# Minibinder replacements against an Amphimedon beta helix protein

The target is a right-handed beta helix domain-containing protein from the sponge Amphimedon queenslandica; the sequence used may be a single domain of it.

Target sequence: MAELIKLDNAKGLFISGYNNFSHNFGSIFGITNTIIHLNGQLNIIGNNGYMGTGFKVQGLSYFLLSNGLNATFINNTALTIGSAIYAIADDDFENCMFQINAQNITNIKVKLINNTASEV

Starting binder, 74 residues: MNLELEVRSDGEVIIRGDDGDELRANINDDNLVDKRKRIPVSSSSSTLRPVEVEIERTPDGRLRLHIYLVEARR

Backbone model:
Amino acid sequence: MAELIKLDNAKGLFISGYNNFSHNFGSIFGITNTIIHLNGQLNIIGNNGYMGTGFKVQGLSYFLLSNGLNATFINNTALTIGSAIYAIADDDFENCMFQINAQNITNIKVKLINNTASEV
Amino acid sequence: MNLELEVRSDGEVIIRGDDGDELRANINDDNLVDKRKRIPVSSSSSTLRPVEVEIERTPDGRLRLHIYLVEARR
């Protein structure tokens, strides 16, 4: 399965503004050893993939959440696991961690709703 | 899987699962102790693992939220 966007050891992935990833096939983001900066509106809706349909995250990676973020992962389907987010599970605590700057917090929301992993 | 993370303007951090389980912490608590909770995520899908959630404060004042996909026995 191909990723739409693939980063390895980048200085950072910065997603800001309004971003809507809908009805894609495959993983949207394949991220290795890279900090993922989320800001603004991020919608990942109705995508289908093998694993990690929204984000497939490996290594020393985490999500850094900015004030005002609204991130929504709805109705994504994976053939195996990780219908919205898949982290490599080899004793790998940091792969799905969210970090928040504690200064100037206004409103941060992350919602994962009706995301399904299916095995056929 | 239904999982919600909310951070409110008063500094309250809330992580909710489907069955009413939640973890709450306030970022303004200078003595925040590591909080760890398994939040069962029940859904009609094949997403079968509990989500373990842990909250800690880093030395630079950032709040770190650990969200893990774990086997049920851990």
């Amino acid at each position: 399965m191909a990723e739409l966007i693939k980063l390895d050891n980048a200085k950072g992935l910065f997603i800001s503004g309004y971003n809507n990833f809908s009805h894609n096939f495959g993983s949207i983001f394949g991220i290795t050893n890279t900090i993922i900066h989320l800001n603004g509106q991020l919608n990942i809706i109705g995508n289908n993939g093998y694993m990690g349909t929204g984000f497939k995250v490996q290594g020393l990676s985490y999500f850094l959440l900015s004030n005002g973020l609204n991130a929504t992962f709805i109705n994504n389907t994976a053939l195996t696991i990780g219908s919205a987010i898949y982290a490599i599970a080899d004793d790998d605590f940091e792969n799905c961690m969210f970090q928040i700057n504690a200064q100037n917090i206004t409103n941060i929301k992350v919602k994962l709703i009706n995301n399904t992993a299916s095995e056929v | 899987m239904n999982l919600e993370l909310e951070v409110r303007s008063d500094g309250e951090v809330i992580i909710r699962g489907d069955d009413g389980d939640e973890l709450r912490a306030n970022i303004n608590d200078d003595n925040l102790v590591d909080k760890r909770k398994r939040i069962p995520v029940s859904s009609s899908s094949s997403t079968l693992r509990p989500v373990e959630v842990e909250i800690e404060r880093t030395p630079d004042g950032r709040l770190r939220l650990h969200i893990y996909l774990v086997e049920a026995r851990r």

The site consists of strands and loops near the target's C-terminus. Initially, binder strand 1 pairs with the target between I108 and N115, and strand 6 pairs with target F98 and I100. All structures and binding effects here are computed, not measured. Each design is compared with the baseline, the best design so far. Replacements are always in the binder.

## Design 1: L69G and V70R

Loop residues L69 and V70 have no consistent target contact. Replacing both is predicted to be beneficial, and the pair enters the baseline. G69 and R70 each hydrogen-bond through the backbone to target E94, and binder I67 pairs with target C96. Glycine's flexibility may let the loop approach, though neither replacement is tested alone.

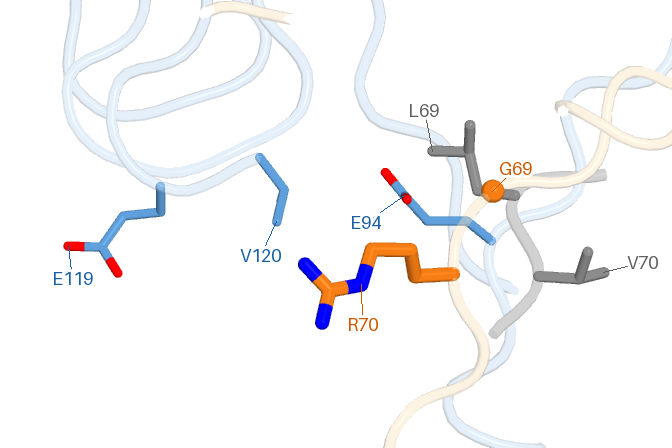
L69G and V70R near target E94, E119 and V120, with old side chains gray, new ones orange and target residues blue. The close-ups each come from a single predicted structure, whose polar contacts are dashed; only those that persist from model to model count as bonds in the text.

## Design 2: L3N and L5I

L3 pairs with and rests against target L112; L5 does the same with target V110 and also touches target F98. This design is strongly disfavored by the calculation. No reliable binding arrangement emerges. Polar asparagine probably suits the hydrophobic surface poorly, but isoleucine may share the blame.

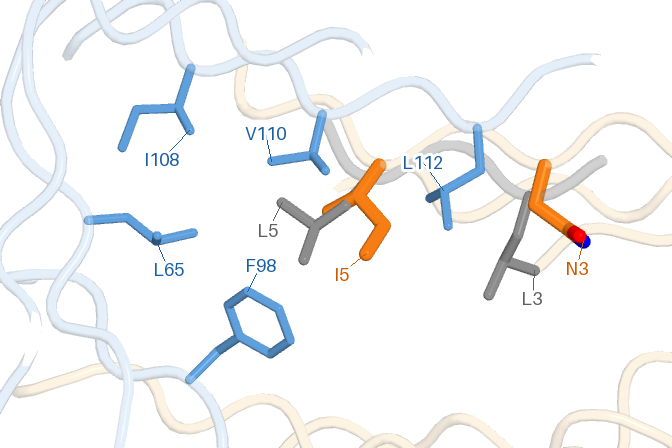
L3N and L5I beside target F98, V110 and L112.

## Design 3: I27V and R64H

I27 lies against target A102 and I105, and R64 against target Q99. The variant is expected to be a weaker binder. H64 still meets Q99, while V27 only grazes A102. Valine may be too short to cover this patch.

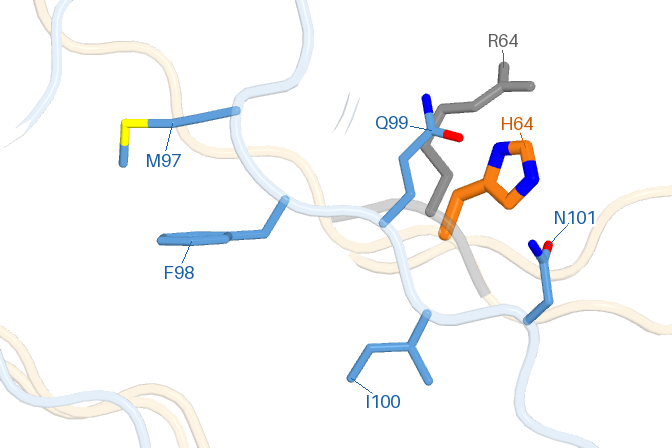
R64H with target M97, Q99 and N101.

## Design 4: E6Y and R64M

E6 contacts target K109, and R64 contacts target Q99. By the model, this variant is much less likely to bind. Its placement is too uncertain to read contacts. Both replacements remove charge beside polar target side chains, a possible cause.

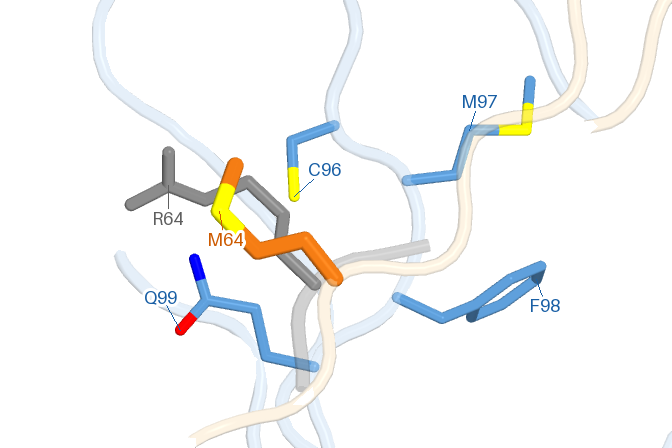
E6Y's companion replacement, R64M, near target M97 and Q99.

## Design 5: E6W and R64H

The same two residues, E6 beside target K109 and R64 beside target Q99, change differently. The calculation disfavors the result. W6 stays against K109, and H64 touches target M97 and hydrogen-bonds to Q99, but binder S9 loses its backbone bond to target T106. Bulky rings may disturb the strand pairing.

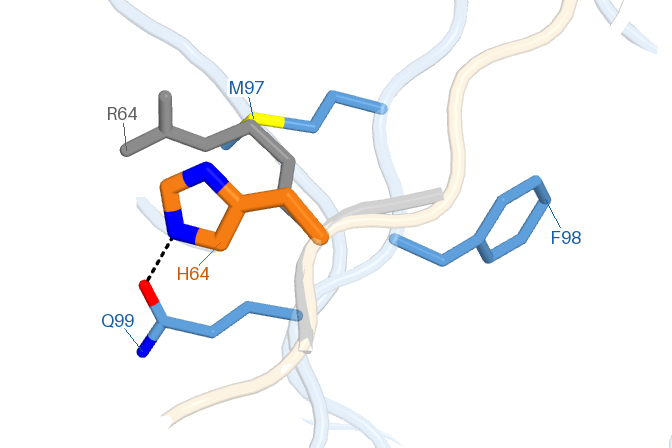
R64H beside target M97, F98 and Q99.

## Design 6: E4H and L5I

E4 touches target K111, while L5 sits against target F98 and V110. The pair is predicted to be deleterious. Both new residues keep those contacts, but binder V7 leaves target I105 and binder S9 switches from target T106 to N107. Isoleucine's branching near the backbone may nudge the strand.

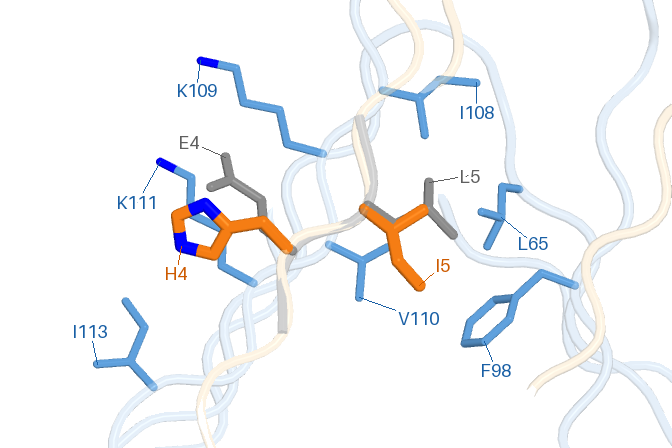
E4H and L5I with target F98, V110 and K111.

## Design 7: R8K and E71T

R8 brushes target T106, and E71 rests on target F93. The predicted effect is neutral, so the baseline stands. K8 is similarly peripheral, T71 lets go of F93, and binder E4 gains a salt bridge to target K109. The F93 contact appears dispensable.

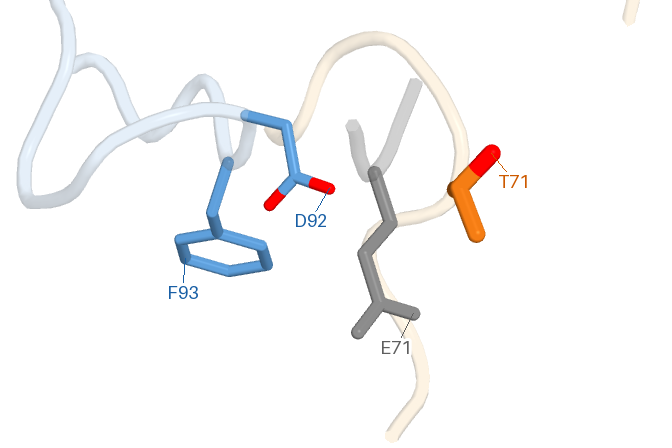
E71T near target D92 and F93.

## Design 8: L3I and V13S

L3 pairs with and leans on target L112; V13 makes no lasting target contact. The model rates this design less likely to bind. I3 retains both interactions, S13 stays off the target, and binder S9 loses its bond to target T106. Serine might weaken the binder's own sheet, but the contacts do not settle the cause.

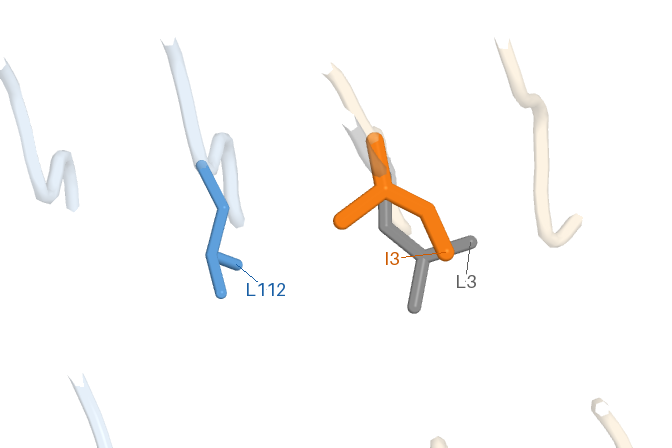
L3I against target L112.

## Design 9: I27T and I67V

I27 covers target A102 and I105, while I67 pairs with target C96 and touches target F98. A weaker binder is expected, and the model cannot place it reliably. Both side chains shrink, and threonine adds polarity, which plausibly reduces hydrophobic burial.

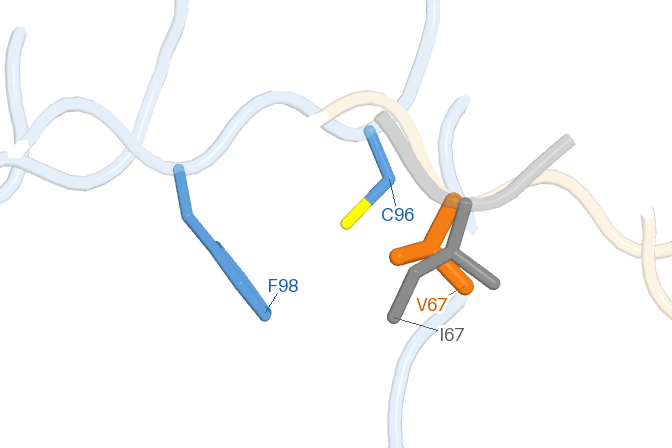
I67V near target C96 and F98.

## Design 10: R62Q and R74L

R62 hydrogen-bonds to target Q99, and the terminal R74 has no settled contact. The calculation favors this pair, which joins the baseline. The binder shifts on the target. Q62 keeps the Q99 bond, while L74 makes backbone bonds to target A84 and I85 and nestles against target M97 and L112. Binder E71 also bonds to target Y86. Leucine probably anchors strand 7 in a hydrophobic patch unsuited to arginine, although Q62 may contribute.

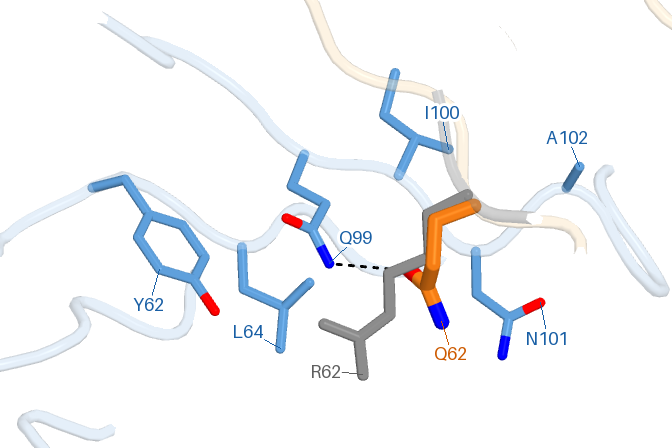
R62Q with target Q99, I100 and N101.

## Design 11: Y68K and L74H

Y68 has no persistent contact, whereas L74 engages target A84, I85, M97 and L112. These replacements are predicted to be deleterious. K68 reaches target F93 and N95, but H74 gives up the whole patch and merely skims target D92. Losing that anchor likely outweighs the new loop contacts.

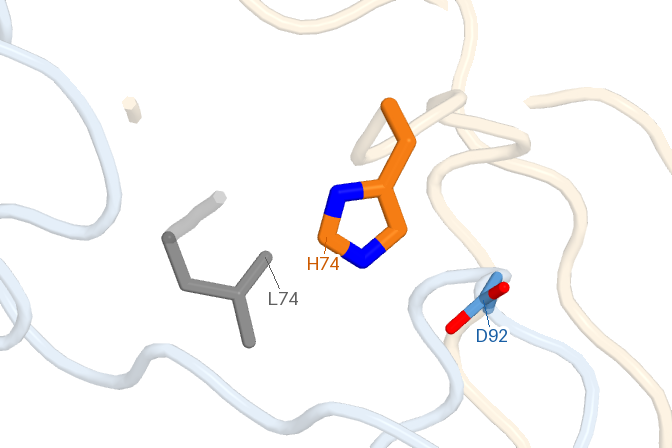
L74H near target D92, with the old binder laid onto the new pose.

## Design 12: R49Y and L65K

R49 touches target V120; binder L65 pairs with target M97 and F98 and presses on the F98 ring. A far weaker binder is expected. The model finds no trustworthy arrangement. Burying a lysine charge against phenylalanine is the likelier problem, though R49Y is not tested separately.

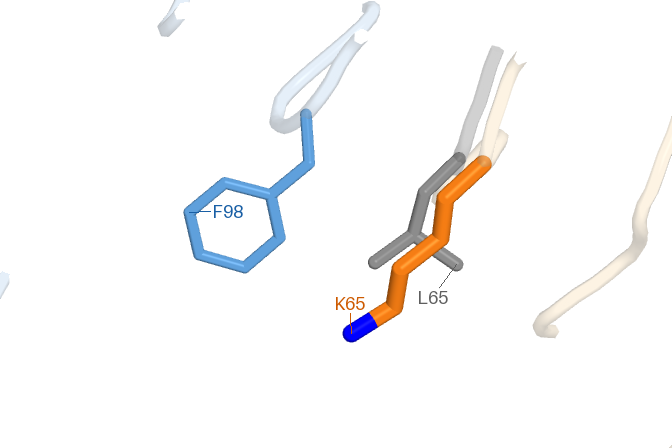
L65K beside target F98.

## Design 13: E4L and I67N

E4 meets target K111, and I67 now pairs with target N95 and touches target M97. Predicted binding is about unchanged, and the baseline stays. L4 contacts target K109 and K111, and N67 preserves both of isoleucine's interactions. Neither the acid at 4 nor a hydrophobic residue at 67 seems essential here.

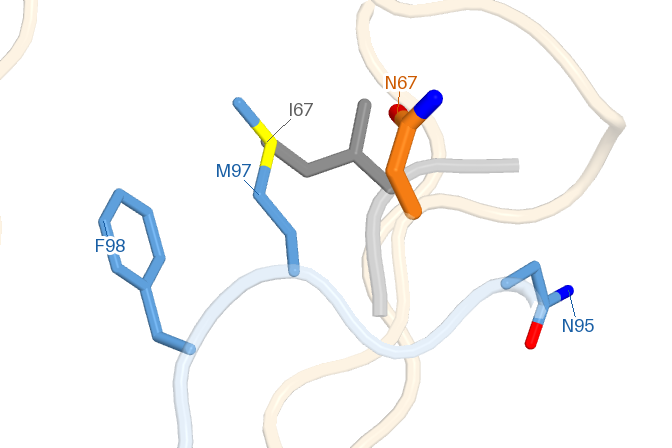
I67N with target N95, M97 and F98.

## Design 14: I67F and A72V

I67 pairs with target N95 and touches target M97; A72 only makes backbone bonds, to target A87. By the model, the variant is more likely to bind, and it becomes the baseline. F67 spans target M97 and F98, and V72 keeps its pairing while also reaching M97. The larger side chains probably fill space around the methionine.

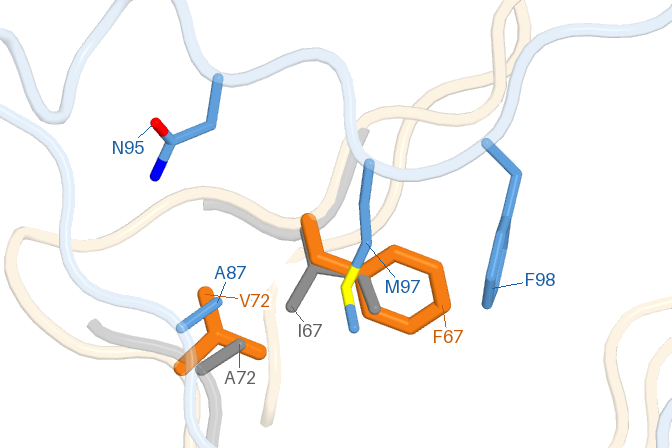
I67F and A72V around target A87, M97 and F98.

## Design 15: G69A and L74V

G69 lightly touches target N95. L74 pairs with target S83, A84 and I85 and contacts target M97 and L112. The change is predicted to be strongly deleterious. A69 remains marginal, V74 loses S83 and M97, and binder M1 loses contacts with target L112 and N114. Valine may underfill the patch, while alanine may strain a turn that suits glycine.

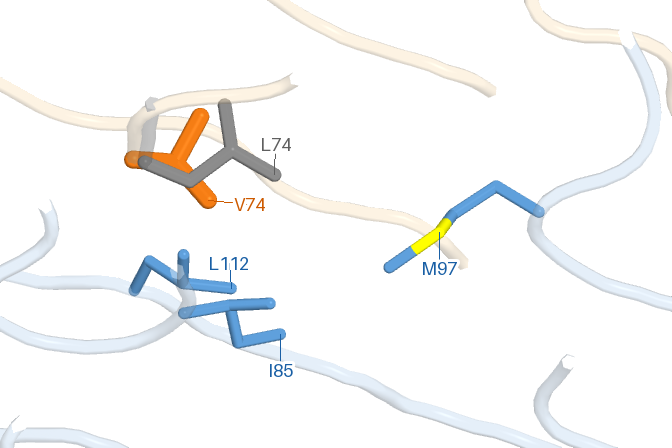
L74V with target I85, M97 and L112.

## Design 16: L65I, E71K and R73A

Binder L65 sits on target F98, and E71 touches and hydrogen-bonds to target Y86. R73 contacts target I81, Y86 and V120. The trio is favored by the calculation and is carried forward. I65 retains the F98 contact and backbone pairing, K71 lies along Y86 without the hydrogen bond, and A73 touches only I81. Contacts diminish, so they do not explain the gain.

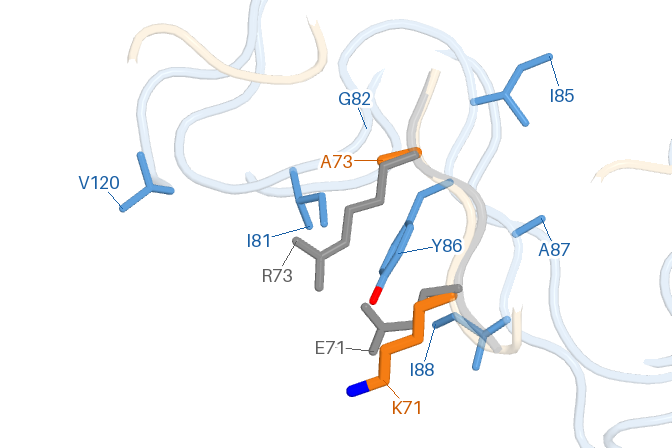
E71K and R73A near target I81, Y86 and V120.

## Design 17: I27V, S43E and S44V

I27 rests on target A102 and I105, S43 has no stable contact, and S44 grazes target A117 and E119. This combination is less likely to bind, by the model. E43 bonds to target G82 and A117, and V44 meets E119, but V27 loses A102. Shortening position 27 may again be costly, despite the added contacts.

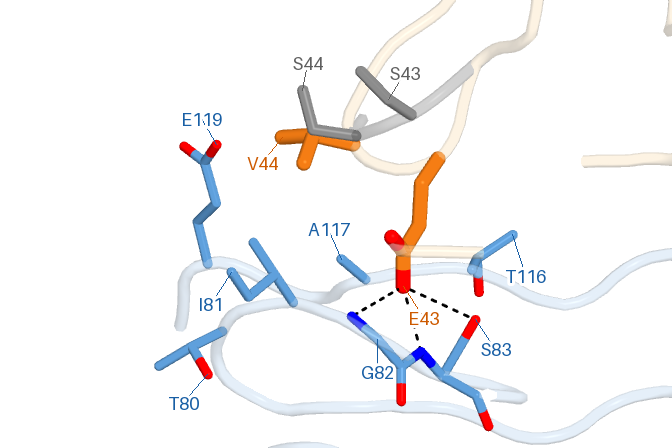
S43E and S44V near target G82, A117 and E119.

## Design 18: R64Q and H66I

R64 contacts target C96 and hydrogen-bonds to target Q99; H66 touches target N95 and bonds to the C96 backbone. The pair is predicted to be neutral and is not kept. Q64 preserves the Q99 bond, and I66 retains only the N95 contact. The lost C96 contacts seem to matter little.

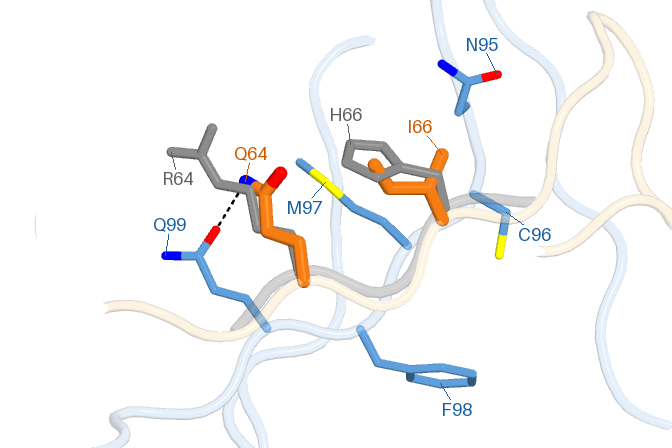
R64Q and H66I with target N95, C96 and Q99.

## Design 19: M1H and L74Y

M1 makes backbone bonds to target N114 and N115. L74 pairs with target S83 through I85 and touches target L112. The calculation heavily disfavors this design. H1 loses its bonds and makes only glancing contact, while Y74 keeps leucine's interactions. Fraying of strand 1 is a plausible cause, though tyrosine could also crowd the patch.

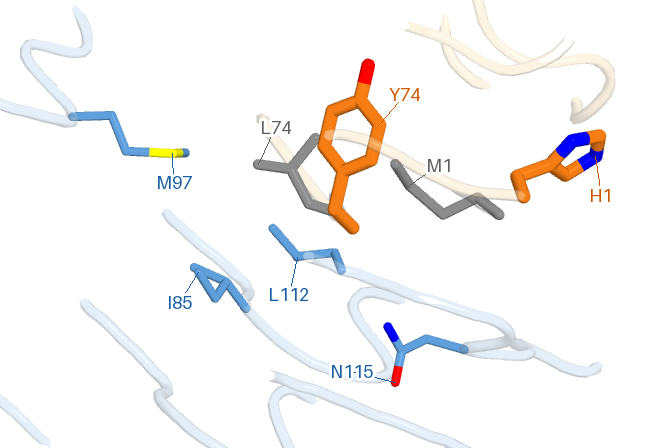
M1H and L74Y near target I85, L112 and N115.

## The final design and what the target wants

Design 16 is the best overall, carrying R62Q, L65I, I67F, L69G, V70R, E71K, A72V, R73A and R74L. It is expected to be a much stronger binder than the start, and its interface is predicted with confidence.

Final sequence: MNLELEVRSDGEVIIRGDDGDELRANINDDNLVDKRKRIPVSSSSSTLRPVEVEIERTPDGQLRIHFYGRKVAL

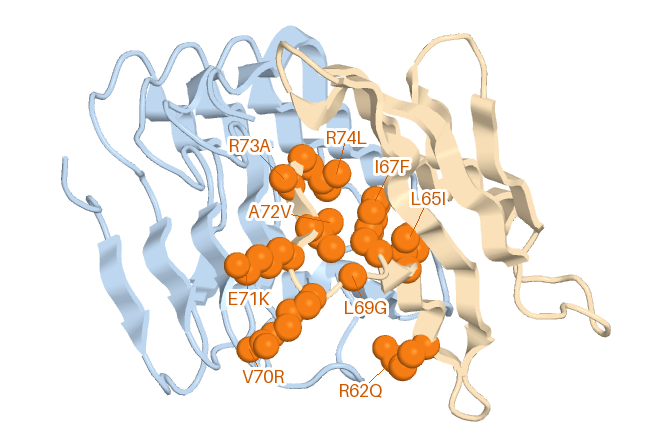
The whole final complex, target pale blue and binder pale orange, with side chains that differ from the start as orange spheres.

The predictions favor backbone pairing along three binder strands: strand 1 with target I108 to N115, strand 6 with target N95 to A102, and strand 7 with target S83 to A87. Glycine at binder position 69 appears to suit the turn between the last two.

Hydrophobic side chains support this pairing. The favored binder has L3 on target L112, L5 on target F98 and V110, I27 on target A102 and I105, and leucine or isoleucine at 65 on F98. Binder F67 and V72 cover target M97, and L74 meets target L112. Facing target Q99, binder positions 62 and 64 accept arginine or glutamine, both flexible hydrogen bonders.

Because replacements come in groups, individual blame remains an inference. Still, the predictions advise against lysine at 65, smaller residues at 27, aromatics at 6, histidine or methionine at 64, and changing M1, L3, L5 or L74. Extra contacts at the edge do not appear to make up for disturbing these positions.